The target is an Hpt domain-containing protein from Jannaschia: MTETLTLPAKTEAVEFDHDVLADLCSLHGAEIETFLTEYLLHIGRLIDRTARLLRQGDVARLERTCLDLAELSRTIGMRTVTQAAHAVRDAIAAEDPAALAACGARLVRLGHPAAIETWTVRTATTA

The starting design is an 83-residue minibinder: SPRRQAFGILLKALVMRIAERLSPDQRRQLQDFLDRLAEVGGLAPDEIIQRVIDFLRDELGVSDEALAGLIRYRDWQRERRAQ

Folding the sequences together gives this model.
Amino acid sequence: MTETLTLPAKTEAVEFDHDVLADLCSLHGAEIETFLTEYLLHIGRLIDRTARLLRQGDVARLERTCLDLAELSRTIGMRTVTQAAHAVRDAIAAEDPAALAACGARLVRLGHPAAIETWTVRTATTA
Amino acid sequence: SPRRQAFGILLKALVMRIAERLSPDQRRQLQDFLDRLAEVGGLAPDEIIQRVIDFLRDELGVSDEALAGLIRYRDWQRERRAQ
């Protein structure tokens, strides 16, 4: 039974800076999809790592991971993820455990495929 | 899949750059078209882009200059599919 696997909960959407993406298209030409795909995969791995570091309480590595995440996401115009990564870093700097838990949970949710809601043409699967 | 997400992200960005210069009525027509296009099966990425280009040019009167980014992206997708 798979009726519930794709529930579109009221998840926060990841917003992209469309001008940044258009500029990257011009810069990378035929390589743009490979470039963006590699960034998305790397960003996904970093978000998974933040989830693990949150559970472990490894604040120092978490802060560094969120710094890397903010830089990668900024490069491809992923505004929501950039802001969320900085929020985690701010909570760490403020030594605020409640803020850290909340900001960390938000960042992890943004890594869920549903949060990266894009205009995507559905194909073959509905045949 | 990250590659399918990349295509959707890039297509949306290129289309939205054009859409910001459209009237509210034209944006509605574009959205209705994109919704219908999303239901079409079996199209390769370059074919999807071509459908978007055709709609923007033929139905909404968008200039070839404004379509240049989409046209380049379509060409790159065609080249990749041919490989």

Binder helix 1 lies across a largely hydrophobic site formed by target F16, L21, A22, I32, L36 and L40, with H18 and D19 alongside. Binder helix 4 meets target C25 and E33, while helices 2 and 3 reach target W119 and V121. All structures and binding effects here are computer predictions, with no measurement behind them. Every edit is to the binder and is judged against the parent sequence, the best design so far.

Round 1 tries L11M+R17H+L37M+L43I. Binder L11 and L37 rest on target W119, R17 forms a salt bridge with target D19, and L43 grazes target T123. Predicted affinity is lower. H17 hydrogen-bonds to target D19, but the other new residues make no lasting contact. Losing the charge pair and the tryptophan packing may both matter.

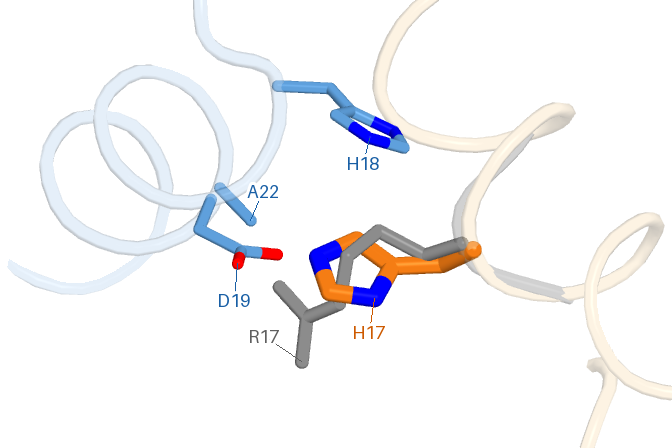
R17H beside target H18, D19 and A22, with the old side chain gray, the new one orange and target residues blue. Dashes in these pictures mark polar contacts in a single prediction; the text follows the consensus of the predictions, so the two can differ.

Round 2 makes A6K+R17Q+A38I+W76F. Binder A6 sits against target L36, R17 pairs with target D19, A38 skims target R122, and W76 covers target C25, G29 and A30. The result is much lower predicted affinity. The binder shifts, K6 reaches target T37, and the D19 salt bridge disappears. Binder E20 now approaches that aspartate, suggesting repulsion.

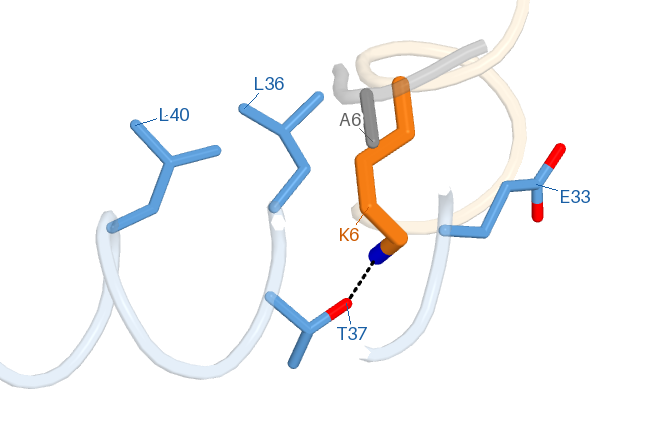
A6K with target E33, L36, T37 and L40.

Round 3 is the single edit L14Y, at a helix 1 leucine touching target A22. Predicted affinity drops. The tyrosine contacts target C25 instead, so the larger ring probably cannot settle where leucine does.

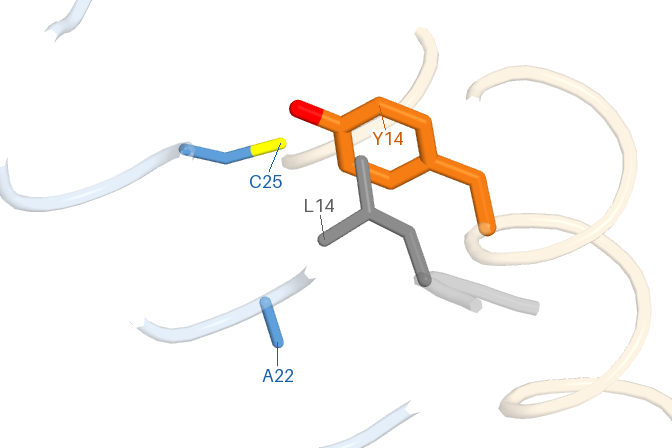
L14Y near target A22 and C25.

Round 4 combines L10G+L11I+G42D+I48V. Binder L10 nestles among target I32, E33 and L36; L11 meets target W119, G42 brushes target A124, and I48 meets target V121. Predicted affinity falls sharply. I11 retains the tryptophan contact, but G10 hardly reaches the target and neighboring packing is lost. Glycine likely leaves a hydrophobic gap and loosens helix 1, though its effect is not isolated.

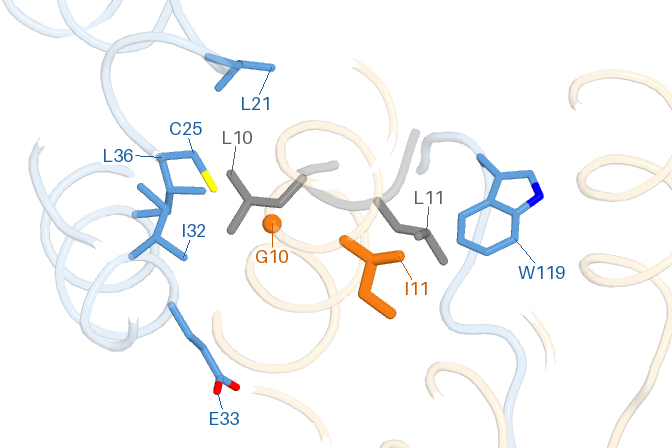
L10G+L11I with target I32, E33, L36 and W119.

Round 5 tests A38E alone, where the helix 2 alanine lightly touches target T120 and R122. Predicted affinity is essentially unchanged, and the edit is not kept. E38 gains a salt bridge to target R122, perhaps offset by binder I9 losing target L40 and binder L11 losing target W119.

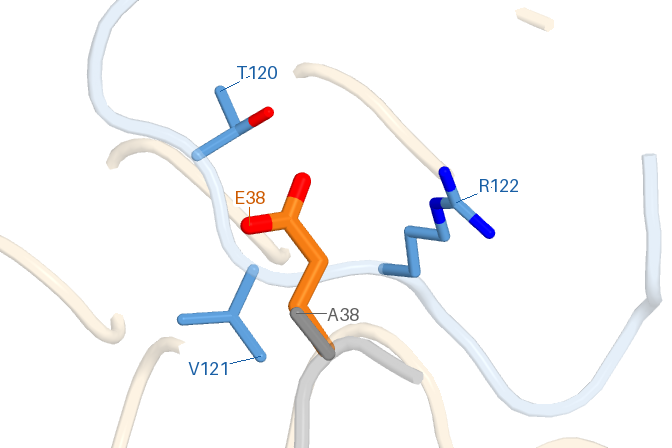
A38E beside target T120, V121 and R122.

Round 6 introduces P2S+Q5V+L14V+L34R. Binder P2, L14 and L34 contact target L41, A22 and W119 respectively, while Q5 grazes target I116. Predicted affinity is far lower. Several contacts appear, including a hydrogen bond from R34 to the target T118 backbone, but V14 loses its partner. The contacts do not readily explain so large a drop.

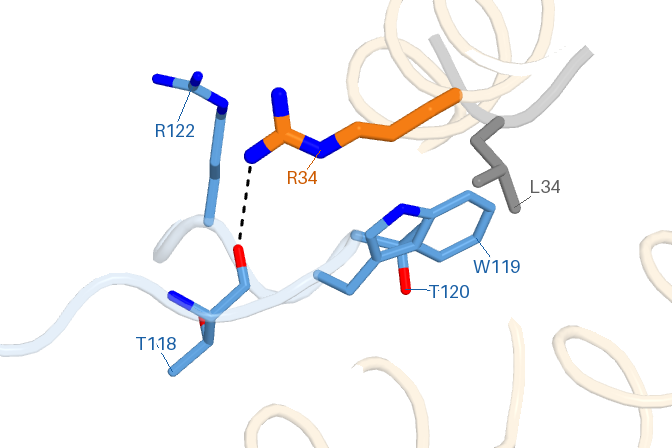
L34R with target T118, W119, T120 and R122.

Round 7 applies R3E+L11I+A13K. Binder R3 pairs with target E33, L11 touches target W119, and A13 faces target H18 and L21. A steep fall in predicted affinity follows. K13 lies against target L21, A22 and C25, and the salt bridges from binder positions 3 and 17 vanish. Charge on a nonpolar patch plausibly adds to that cost.

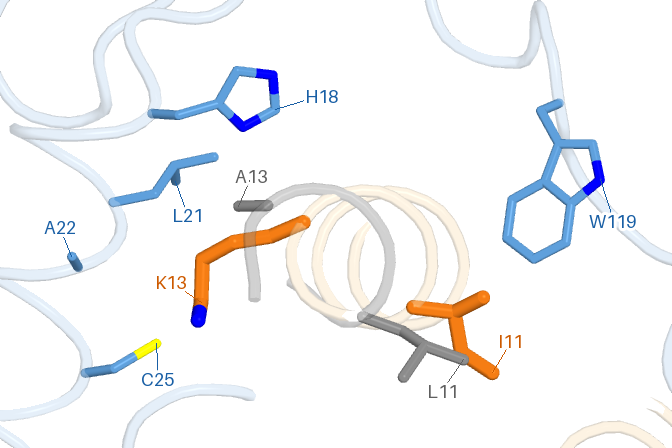
A13K+L11I with target H18, L21, A22, C25 and W119.

Round 8 tries I9F+R17Q+L34E. Binder I9 is surrounded by target F16, L21, L36, L40 and I116; R17 pairs with target D19, and L34 leans on target W119. Predicted affinity is much lower. The binder can no longer be placed reliably, leaving no new contacts to interpret.

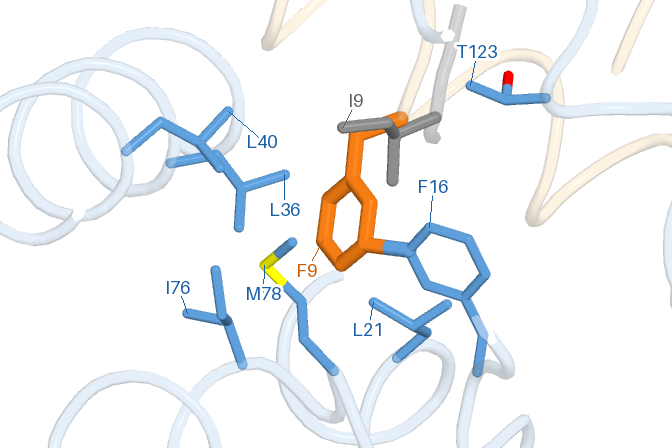
I9F among target F16, L21, L36 and L40.

Round 9 makes I9F+L43E+Q77I. Binder I9 occupies that same pocket, L43 skims target T123, and Q77 hydrogen-bonds to target E33. Again predicted affinity is far lower and the placement uncertain. The shared I9F is the natural suspect, since its ring may overfill the pocket.

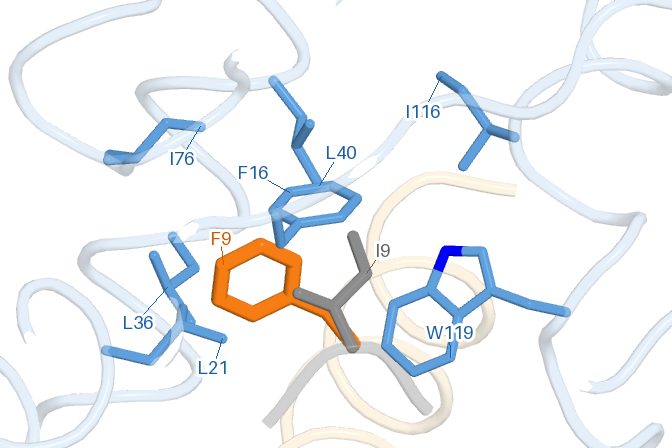
I9F with target F16, L21, L36, L40 and I116.

Round 10 brings F7L+M16L+Y73L. Binder F7 grazes target E33, Y73 hydrogen-bonds to it, and M16 rests on target H18. Predicted affinity comes out lower. In a shifted pose, L16 keeps target H18 and adds V121, while L73 has no partner. Removing the tyrosine's hydrogen bond is one likely cost.

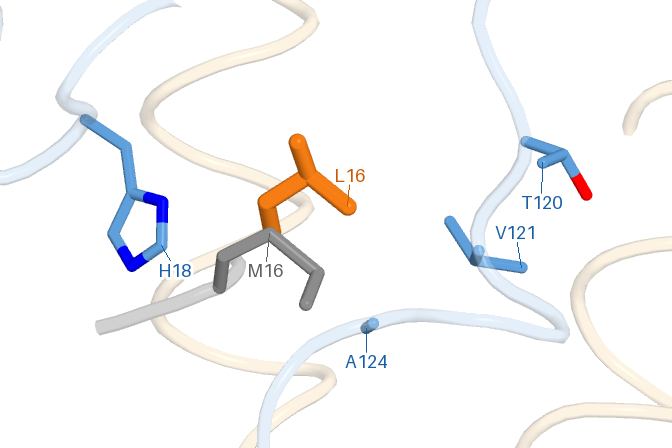
M16L near target H18 and V121.

Round 11 tests M16S alone, replacing the methionine against target H18. Predicted affinity is higher, and this becomes the parent sequence. S16 still touches the histidine, binder K12 gains target E117 and T118, and the binder L34 backbone hydrogen-bonds to target W119. A smaller side chain may let this target loop settle closer.

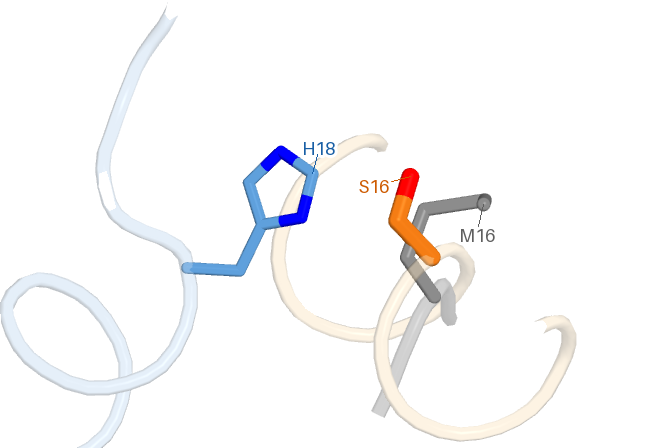
M16S beside target H18.

Round 12 combines K12L+L14E+Q77K+R80I. Binder K12 touches target E117 and T118, L14 touches target A22, and Q77 and R80 both engage target E33. Predicted affinity holds level, so the parent sequence stays. The binder moves, L12 finds target W119, and E14 and I80 disengage. K77 forms a salt bridge with target E33, possibly substituting for the one from binder R80.

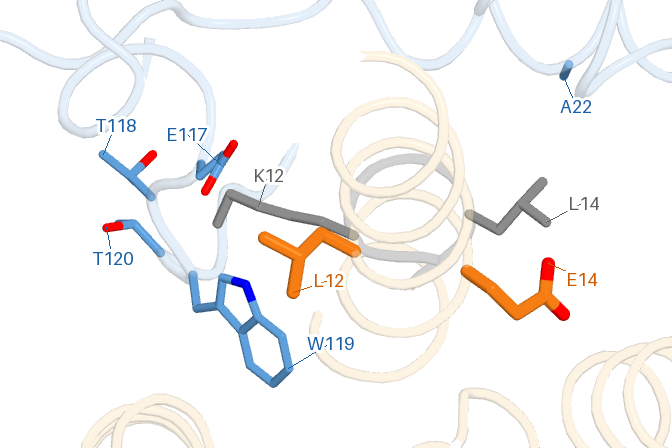
K12L+L14E with target A22, E117, T118 and W119.

Round 13 introduces I9L+L11F+A13L+A38E. Binder I9 now contacts target F16, L36 and I116, A13 faces target H18 and L21, and L11 and A38 meet target W119. Predicted affinity is much lower. The pose changes: L9 touches target F16 and L21, L13 keeps its partners, and F11 and E38 lose theirs. Weaker packing along the target's W119 loop may contribute.

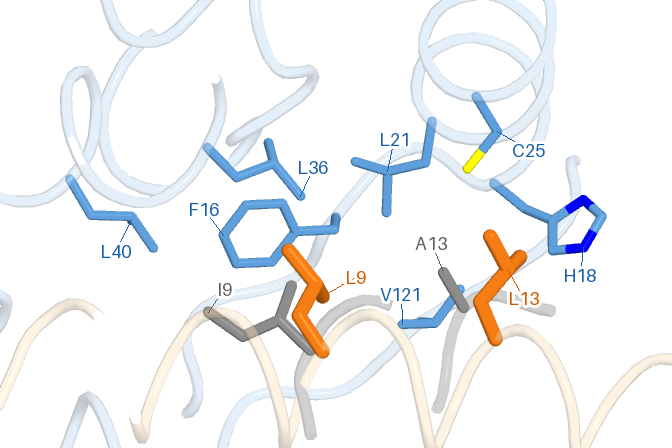
I9L+A13L with target F16, H18, L21 and L36.

Round 14 applies K12D+A13F+W76R. Binder K12 lies on target E117 and T118, A13 on target H18 and L21, and W76 on target C25, G29 and A30. Predicted affinity rises, and all three edits join the parent sequence. With the binder repositioned, F13 spans target H18, L21, A22 and C25, D12 meets target W119, and R76 retains target A30. The ring's broad coverage may outweigh packing lost at binder A6 and I9, but its share cannot be separated.

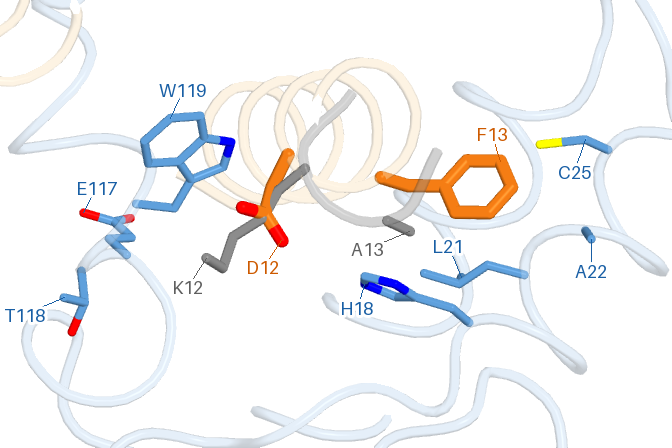
K12D+A13F with target H18, L21, A22, C25 and W119.

Round 15 tries A6V+I9Y+L37V. Binder I9 sits against target F16, L21 and L40, while A6 only brushes target L36 and its neighbors, and L37 grazes target T123. Predicted affinity drops steeply. No dependable pose emerges, again suggesting that an aromatic ring fits poorly at position 9.

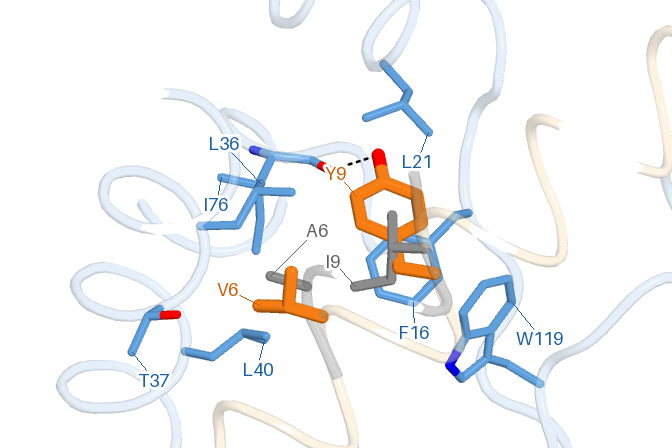
I9Y+A6V among target F16, L21, L36, T37 and L40.

Round 16 makes P2G+I48N+Q77H. Binder P2 contacts target T37 and L41, I48 contacts target A124, and Q77 hydrogen-bonds to target E33. The design has far lower predicted affinity. H77 preserves the hydrogen bond, but the pose moves, G2 and N48 make only glancing contact, and binder L34 leaves target W119. Lost nonpolar packing is a reasonable explanation.

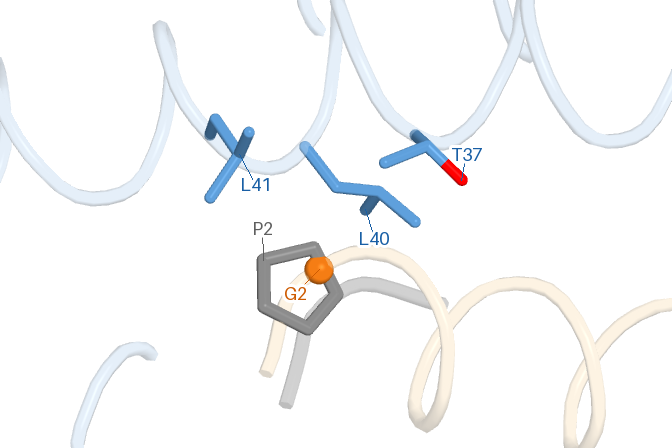
P2G near target T37, L40 and L41.

Round 17 tests R4W+G8L+Q77R. Binder R4 has no stable partner, G8 skims target W119 and T120, and Q77 hydrogen-bonds to target E33. Predicted affinity is about the same, and the parent sequence stands. W4 and L8 both reach target E117, and R77 forms a salt bridge with target E33. Nonpolar groups may gain little against a glutamate alone.

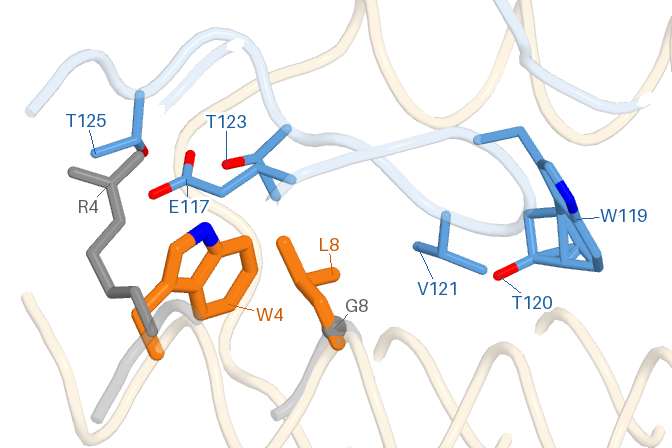
R4W+G8L with target E117, W119 and T120.

Round 18 combines R4W+G8M+Q31A+G69D. Binder R4 and G69 lack stable partners, G8 skims target W119 and T120, and Q31 grazes target R122. Predicted affinity is higher, and the edits are kept. In a shifted pose, W4 lies on target E3 and L5, M8 bridges target L5, E117 and W119, and A31 touches target R122, hydrogen-bonding to it through the binder backbone. D69 remains unengaged. Recruiting the target's N-terminal segment probably helps, although round 17 shows that R4W does not guarantee it.

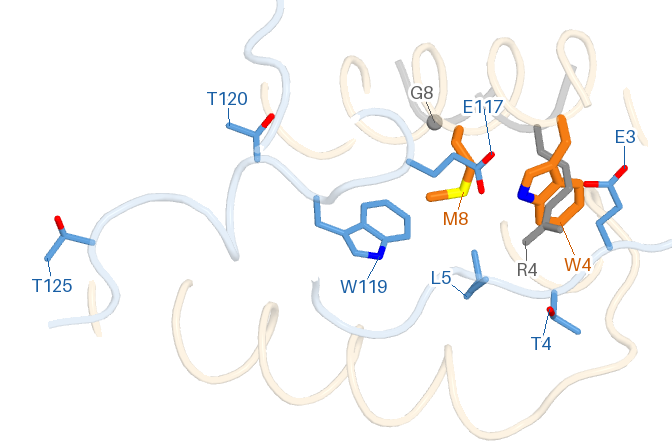
R4W+G8M with target E3, L5, E117 and W119.

The best design carries R4W+G8M+K12D+A13F+M16S+Q31A+G69D+W76R, with a confidently modelled interface and much higher predicted affinity than the start: SPRWQAFMILLDFLVSRIAERLSPDQRRQLADFLDRLAEVGGLAPDEIIQRVIDFLRDELGVSDEALADLIRYRDRQRERRAQ

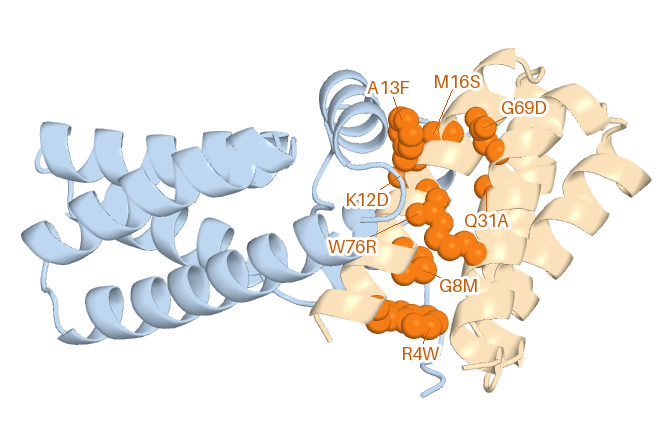
The final complex, with the target pale blue, the binder pale orange and side chains that differ from the start as orange spheres.

The predictions favor a hydrophobic face on binder helix 1: P2 against target T37, L40 and L41, a small A6 against target L36, I9 against target F16, L21 and L40, and L10 against target I32 and L36. Beside these, they favor aromatic F13 across the target patch from H18 to C25, and a small serine at position 16. Only M16S is an isolated gain; most other preferences are inferred from grouped edits.

Around that core, the favored design holds target W119 with binder M8, L11, D12 and L34, and target L5 with nonpolar binder W4, M8, L37, A38 and I48. Hydrogen-bond donors and positive charge at binder Y73, Q77 and R80 suit target E33, while acidic binder D32 and D35 suit target R122.

The predictions argue against aromatic rings at binder position 9, tyrosine at 14, and combinations that put glycine at 2 or 10, lysine at 6 or 13, or an acid at 3. An added salt bridge need not raise predicted affinity, particularly when hydrophobic packing is lost along with it.